Biochemist: The site on this bacterial ABC transporter substrate-binding protein mixes aromatic and methionine side chains with polar loops. How does a binder cover the greasy parts without stranding polar groups away from water?

The target is: MIFAMIGTMAATMAWFDGRAALRVGGEPPPAGQVERTPEGYRCGACRITTPLPEGYPGPTAPGAIEIKRYPSVRRAEVTRSGSVDWGMNGAFWPLFRHIQRRDIEMTSPVEMDYPGMLDDRDARPSGWTMSFLYRTADLGPTGSDGKSVVVVDTEPLTVVAAGFRGSYSMSVVRTNMEMLEQWLADQSEWERAGEARALHYNGPEQRARDRWGEVQIPVRRRSAE

The starting 63-residue minibinder is: NDEEIEKEIKKAEKKFLKEAKDLIKKFEKAGGDSPEAAISLIFELKKAYKKFKDFVKELLENQ

This is the structural model for those sequences.
Amino acid sequence: MIFAMIGTMAATMAWFDGRAALRVGGEPPPAGQVERTPEGYRCGACRITTPLPEGYPGPTAPGAIEIKRYPSVRRAEVTRSGSVDWGMNGAFWPLFRHIQRRDIEMTSPVEMDYPGMLDDRDARPSGWTMSFLYRTADLGPTGSDGKSVVVVDTEPLTVVAAGFRGSYSMSVVRTNMEMLEQWLADQSEWERAGEARALHYNGPEQRARDRWGEVQIPVRRRSAE
Amino acid sequence: NDEEIEKEIKKAEKKFLKEAKDLIKKFEKAGGDSPEAAISLIFELKKAYKKFKDFVKELLENQ
């Protein structure tokens, strides 16, 4: 029984959206399922009109909870360590010029990493990393670009993701993150394996109520033995 | 003509760079220490850049 269920779920992940994504919870989407469009994706009033990196899983529908596997991706990172110099003045112009200089196609999502968020829900984030994703790795090499931009290749990553519709405010992010933490506590197959993440597919070009995002917790299978 | 097209591209680039600088200044005035503000800024910069690229593409296609 258990092996048949695991085998069935693995086969479902292989068929669903063409990527390793498996619906594991949440409410049914009120506007139907995620649809591919010529420009990207749609789910009800939420739309994504910029490309994702090659091989990236599609977005998680607002209200759904999925297990997803991300491939390695090349990304340009800027990090705020929270303490001293607001390196954003020195970081955002170089990051923007980096994207322009390499003629990197406008991709989504914008990825945020929030170290420590899962350890202290009431504390202000002490730092965060914002990443711009390369569509393909051949657009430019890894390494430092000036003082504040670092280009890295990520490791493949399995996450539990919750899709949401709405603002990218820390209040919304934390609320949805709490839902994921509760999901982890309510099942025994998966355990936390990393730091909180958020993926934002839209910005101010969309009304706040129509923005599409995800919160994510890296996970690994809990050992059966 | 190529010379006139190049002048229009340079003019559009100046406009775009001014828009990008103005967006960054607006971010700085807002305090600029929250991830929400950073997300908004990067999306606005991406939008400004796309507008510039679309203009150049259209200008070259009309020749």

Structural biologist: It lays two helices across the site, with the second making most of the contacts. Every structure and outcome here is a computational estimate, with nothing measured. Each variant is built on and compared with the reference, the best design so far.

Biochemist: Does A38->G/I39->F in the binder compromise recognition of the target?

Structural biologist: Yes, severely: no reliable complex is predicted. Binder A38 sits against target F92 and W128, and I39 against M112, M130, Y168 and H200. Glycine may loosen the helix, or phenylalanine may crowd its neighbours.

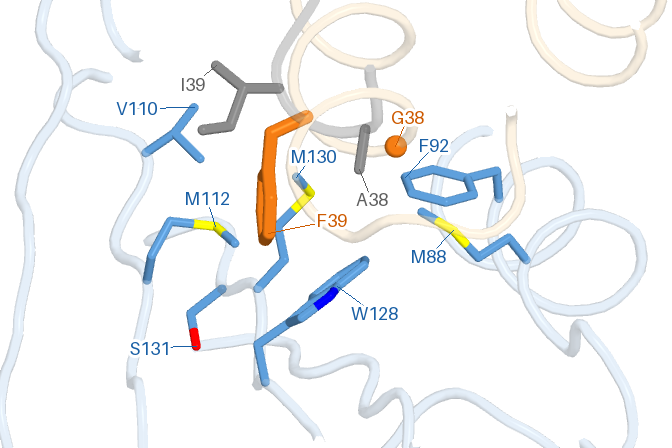
A38->G/I39->F overlaid on the reference pose near F92, M112 and W128, with old side chains gray, new ones orange and target residues blue. The close-ups each come from a single predicted structure, whose polar contacts are dashed; the text goes by what most predictions agree on, which may be fewer bonds.

Biochemist: Is F27->P/E36->Q bad news for binding?

Structural biologist: Yes, predicted binding suffers badly, leaving no credible pose. Binder F27 covers target W86 and F92, while E36 lies along Y168 and S169 and hydrogen-bonds to the M170 backbone. Proline probably disrupts the first helix, though glutamine could contribute.

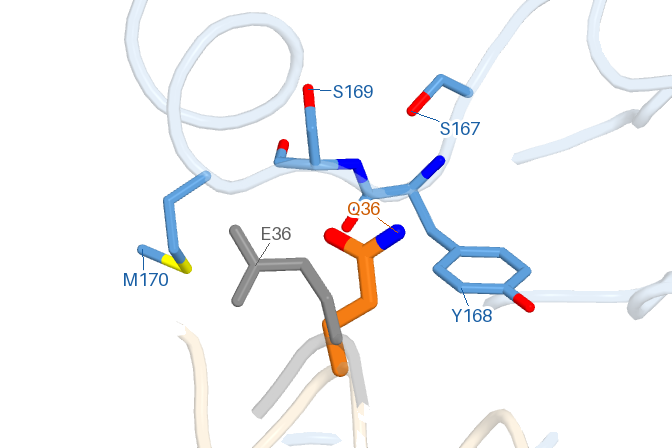
E36->Q overlaid on the reference pose beside target Y168, S169 and M170.

Biochemist: With I42->L/Y49->H, would the complex be more or less stable?

Structural biologist: About equally stable in the model, so the reference stays. Binder L42 keeps isoleucine's contacts with target V110 and M130. H49 trades target F96, Q100 and M106 for I99, while binder E13 gains a hydrogen bond to Q100.

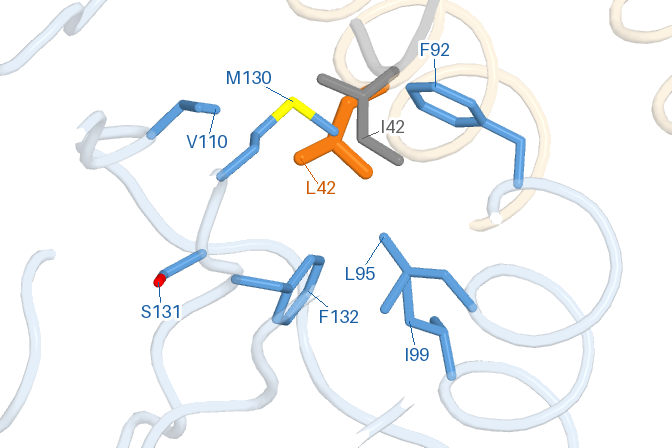
I42->L among target L95, V110 and M130.

Biochemist: Does E28->D/D33->N make the association less stable?

Structural biologist: No, predicted stability is about the same, and neither is kept. Binder residue 28 swaps its hydrogen bond to target N89 for one to the M88 backbone, and loop residue 33 shifts from target W86 to R80. These polar contacts seem adaptable.

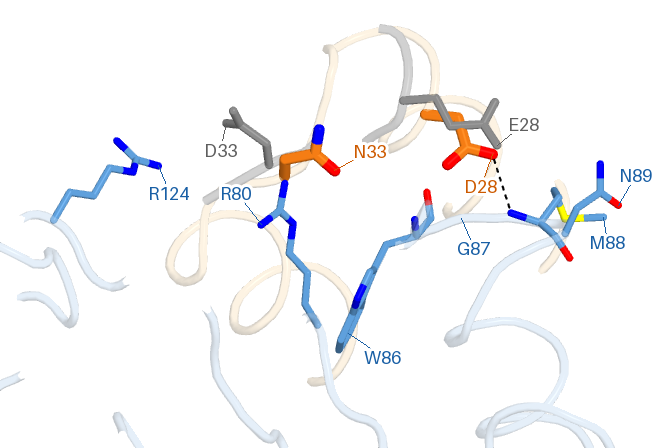
E28->D/D33->N near target R80, W86, M88 and N89.

Biochemist: Is P35->Y/A38->Y a gain, a loss or neutral?

Structural biologist: A large predicted loss, without a dependable pose. Binder P35 nestles against target Y114, W128 and M170, and A38 shares W128. There is probably too little room for two tyrosines.

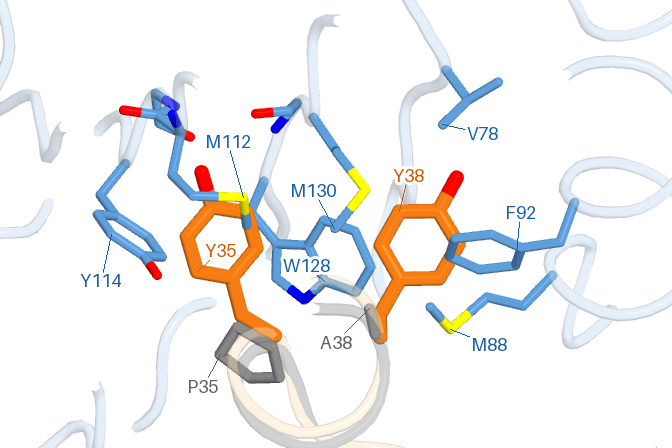
P35->Y/A38->Y overlaid on the reference pose near target F92, Y114 and W128.

Biochemist: Does F27->W/E36->N compromise recognition?

Structural biologist: Yes, heavily; the prediction finds no convincing arrangement. Tryptophan may be too bulky against target W86 and F92, or asparagine too short to reach the M170 backbone. These binder positions have again changed together, so I cannot separate them.

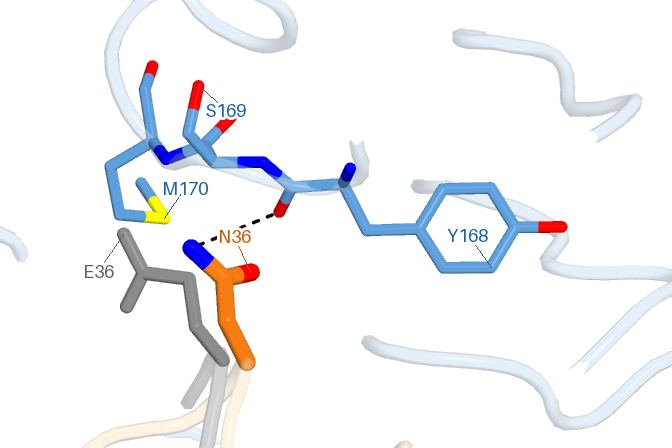
E36->N beside target Y168, S169 and M170.

Biochemist: Is F16->L/K46->M bad news?

Structural biologist: No, predicted binding rises, and this becomes the reference. Binder L16 keeps target F96 but leaves Q100. M46 loses lysine's hydrogen bond to the T107 backbone yet still lies against M106 and F132, greasy neighbours that plausibly prefer an uncharged chain. Binder Y49 also gains a hydrogen bond to target D103, while S40 loses one to Y168. Either substitution could drive the gain.

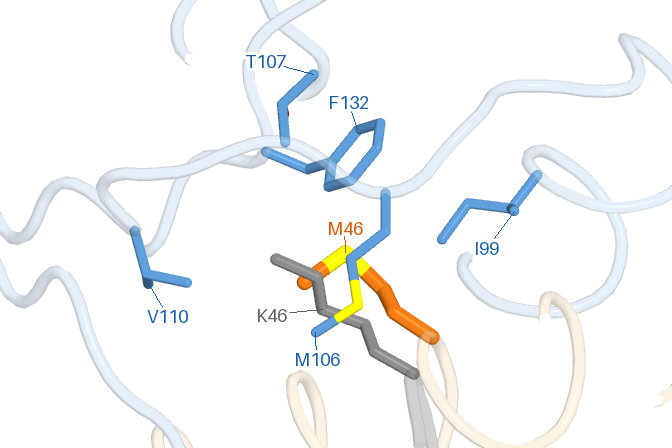
K46->M near target M106, T107 and F132.

Biochemist: Would F27->P/F43->K leave the complex more or less stable?

Structural biologist: Far less stable, with no trustworthy pose predicted. Proline again removes the binder ring touching target F92. Lysine puts a charge where binder F43 rests on target V110 and the Y201 to G203 loop. Both are plausible causes.

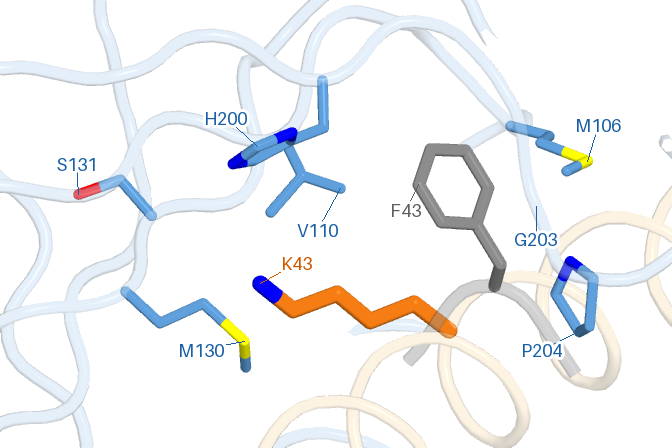
F43->K overlaid on the reference pose near target V110, H200 and G203.

Biochemist: Does E13->I/Y49->L destabilize the association?

Structural biologist: Yes, it is modelled as less stable. Binder residue 13 loses its hydrogen bond to target Q100 and makes no lasting contact. L49 still touches I99 and Q100 but cannot hydrogen-bond to D103. Losing these polar links may explain the decline.

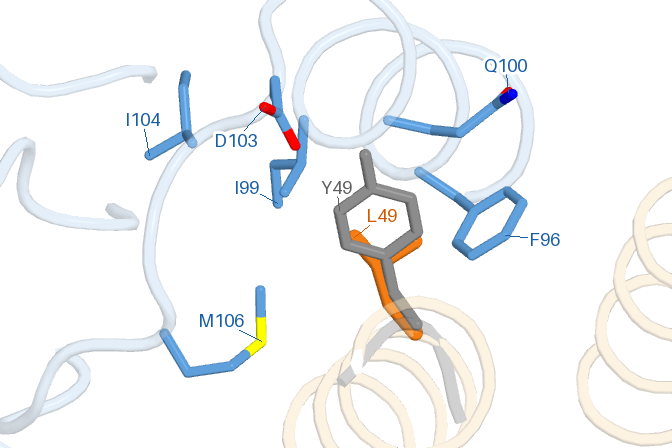
Y49->L near target I99, Q100 and D103.

Biochemist: How would you label I39->V/F43->E?

Structural biologist: A large predicted loss, with the pose unresolved. Valine shortens the binder side chain that meets target M112, Y168 and H200. Glutamate replaces the ring against V110, where shielding a charge from water is probably costly.

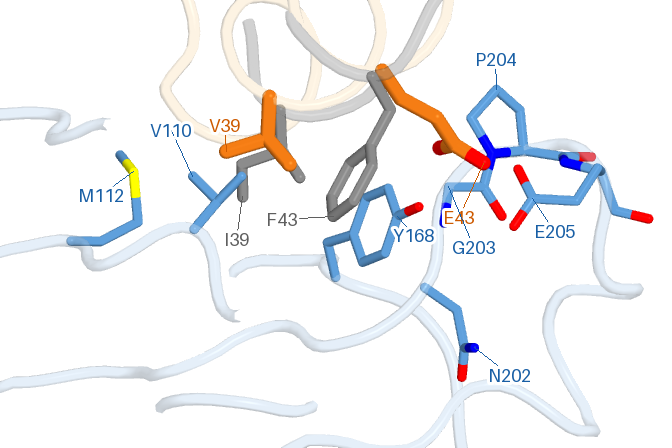
I39->V/F43->E overlaid on the reference pose near target V110, M112 and Y168.

Biochemist: Does K21->R/L45->E compromise recognition?

Structural biologist: Yes, sharply, and no reliable complex is predicted. Binder K21 leans on target W93, as arginine also could. I suspect L45->E more, since it puts a carboxylate against target F96.

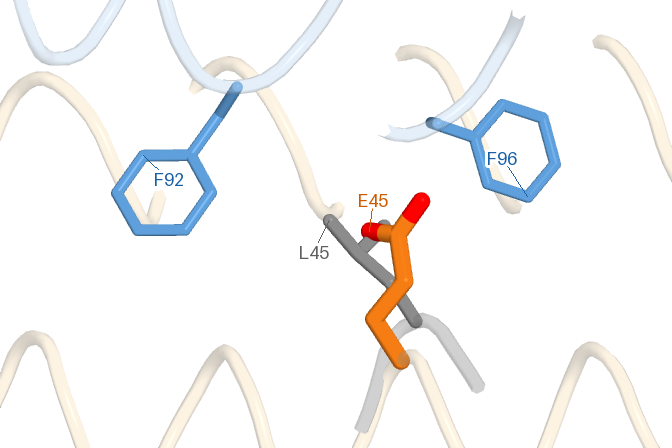
L45->E overlaid on the reference pose beside target F92 and F96.

Biochemist: Is L41->I/Y49->D bad news?

Structural biologist: Yes, predicted binding suffers. Binder I41 keeps leucine's contact with target F92, but D49 only grazes I99 and Q100 and loses the hydrogen bond to D103. Since histidine was tolerated earlier and the leucine variant fell back, position 49 may prefer a polar ring.

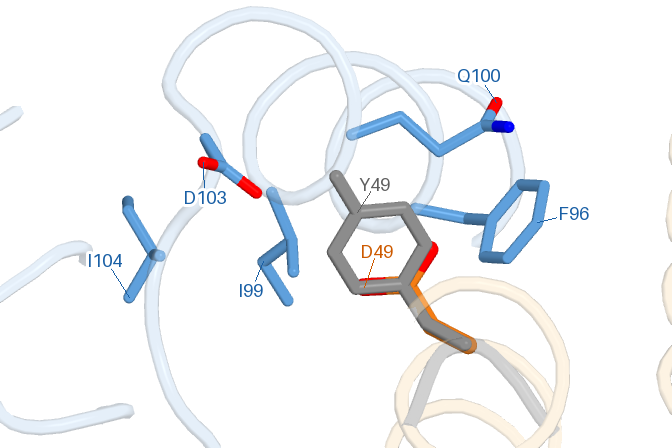
Y49->D near target I99, Q100 and D103.

Biochemist: With G32->S/K53->E, is the complex more or less stable?

Structural biologist: About equally stable by prediction, so the reference stands. Binder residue 32 loses only a glancing contact with target R80. E53 turns a salt bridge with target D103 into a meeting of like charges, and the contacts don't explain why that costs so little.

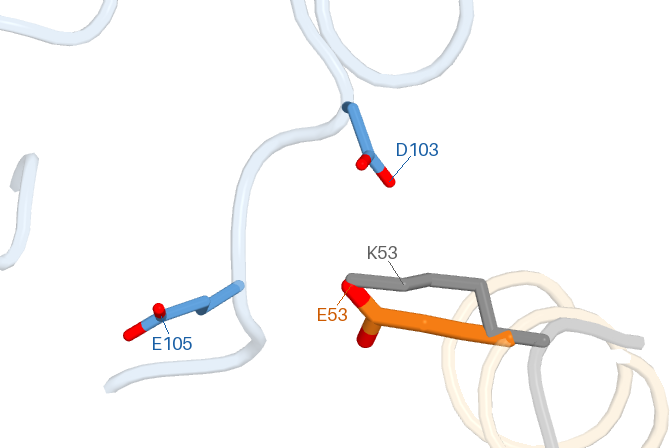
K53->E near target D103 and E105.

Biochemist: Does K21->R/F43->Y destabilize the association?

Structural biologist: No, computed stability is about the same, and neither is adopted. Binder R21 stays on target W93, which strengthens my suspicion of L45->E. Y43 keeps a ring against target V110, N202 and G203 and hydrogen-bonds to the V110 and H200 backbones. Those bonds may merely repay the cost of taking its hydroxyl out of water.

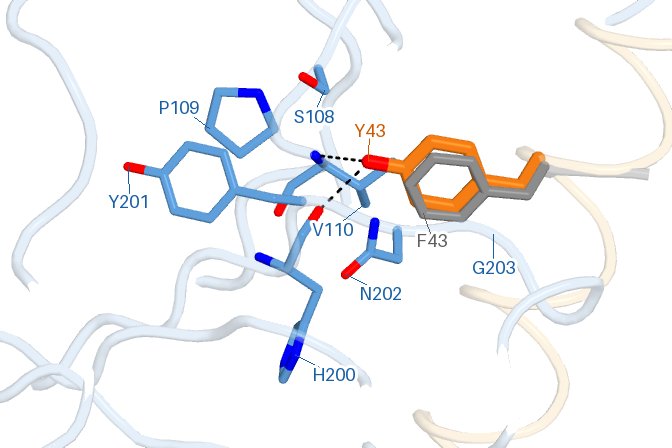
F43->Y near target V110, H200 and G203.

Biochemist: Is L17->F/I42->L a gain, a loss or neutral?

Structural biologist: A predicted gain, making it the new reference. Binder L17 only brushes target W93, F96, R97 and Q100, whereas F17 settles against them. L42 adds target F132 to L95, V110 and M130. The earlier variant with I42->L was neutral, which points toward the new ring, though neither substitution appears alone.

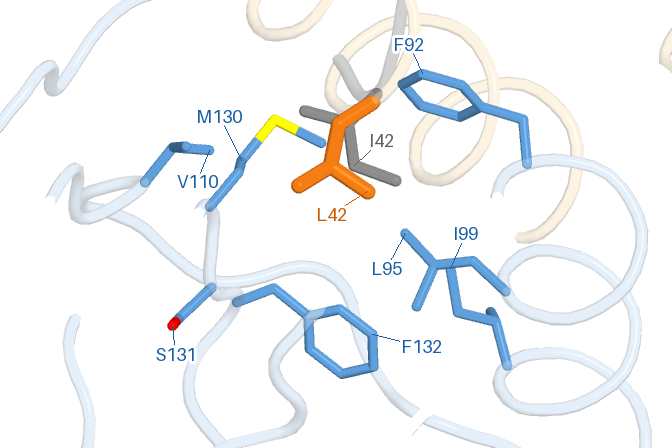
I42->L among target L95, V110, M130 and F132.

Biochemist: Does E28->D/F43->H compromise recognition?

Structural biologist: Yes, greatly, with no credible pose predicted. Binder E28 hydrogen-bonds to the target M88 backbone, as aspartate did in an earlier, neutral variant. That casts suspicion on H43, perhaps too small and polar to replace phenylalanine between target V110 and the H200 to P204 stretch.

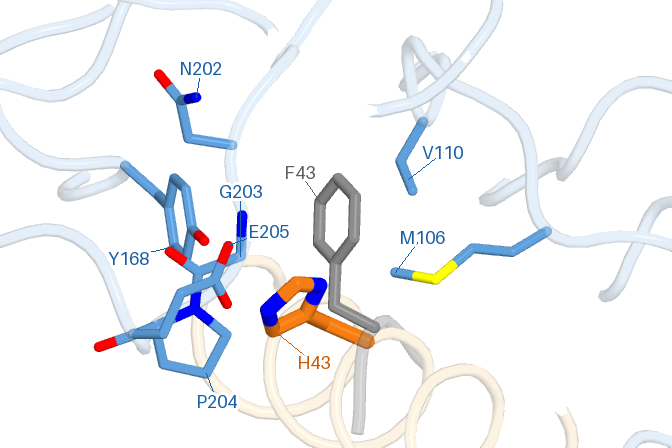
F43->H overlaid on the reference pose near target V110, G203 and P204.

Biochemist: Which design is best overall, and what does this target want?

Structural biologist: The best carries F16->L/L17->F/I42->L/K46->M. It is predicted to bind far better than the start, with a confidently modelled interface.

Its sequence is: NDEEIEKEIKKAEKKLFKEAKDLIKKFEKAGGDSPEAAISLLFELMKAYKKFKDFVKELLENQ

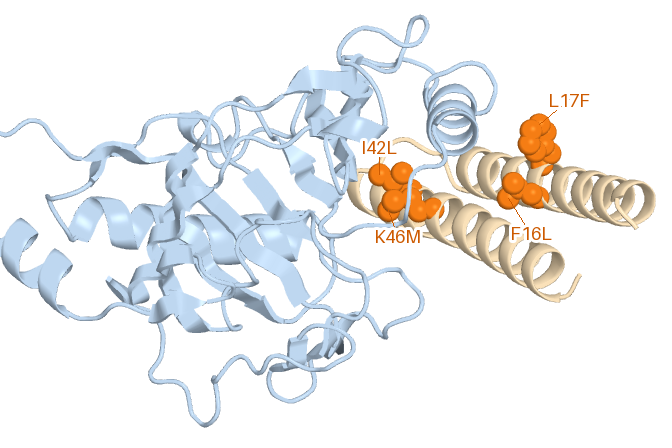
The whole final complex, with the target pale blue, the binder pale orange and side chains that differ from the start as orange spheres.

The predictions favor a largely hydrophobic face, though paired substitutions make each assignment an inference. On the binder's first helix, that means leucine at 16 against target F96, and phenylalanine at 17 and 27 against W93 and F92 respectively. On the second, it means compact residues at 35 and 38 beside target W128, isoleucine at 39, leucine at 42 and 45, phenylalanine or tyrosine at 43, and methionine at 46 against target M106 and F132.

Among the polar contacts, they favor keeping binder E36 along target Y168 and S169, and a polar ring at 49 near Q100 and D103. Binder positions 28, 32, 33 and 53 look more forgiving. They disfavor proline within the first helix, extra bulk beside target W128, histidine at binder position 43, and charges at 43 or 45.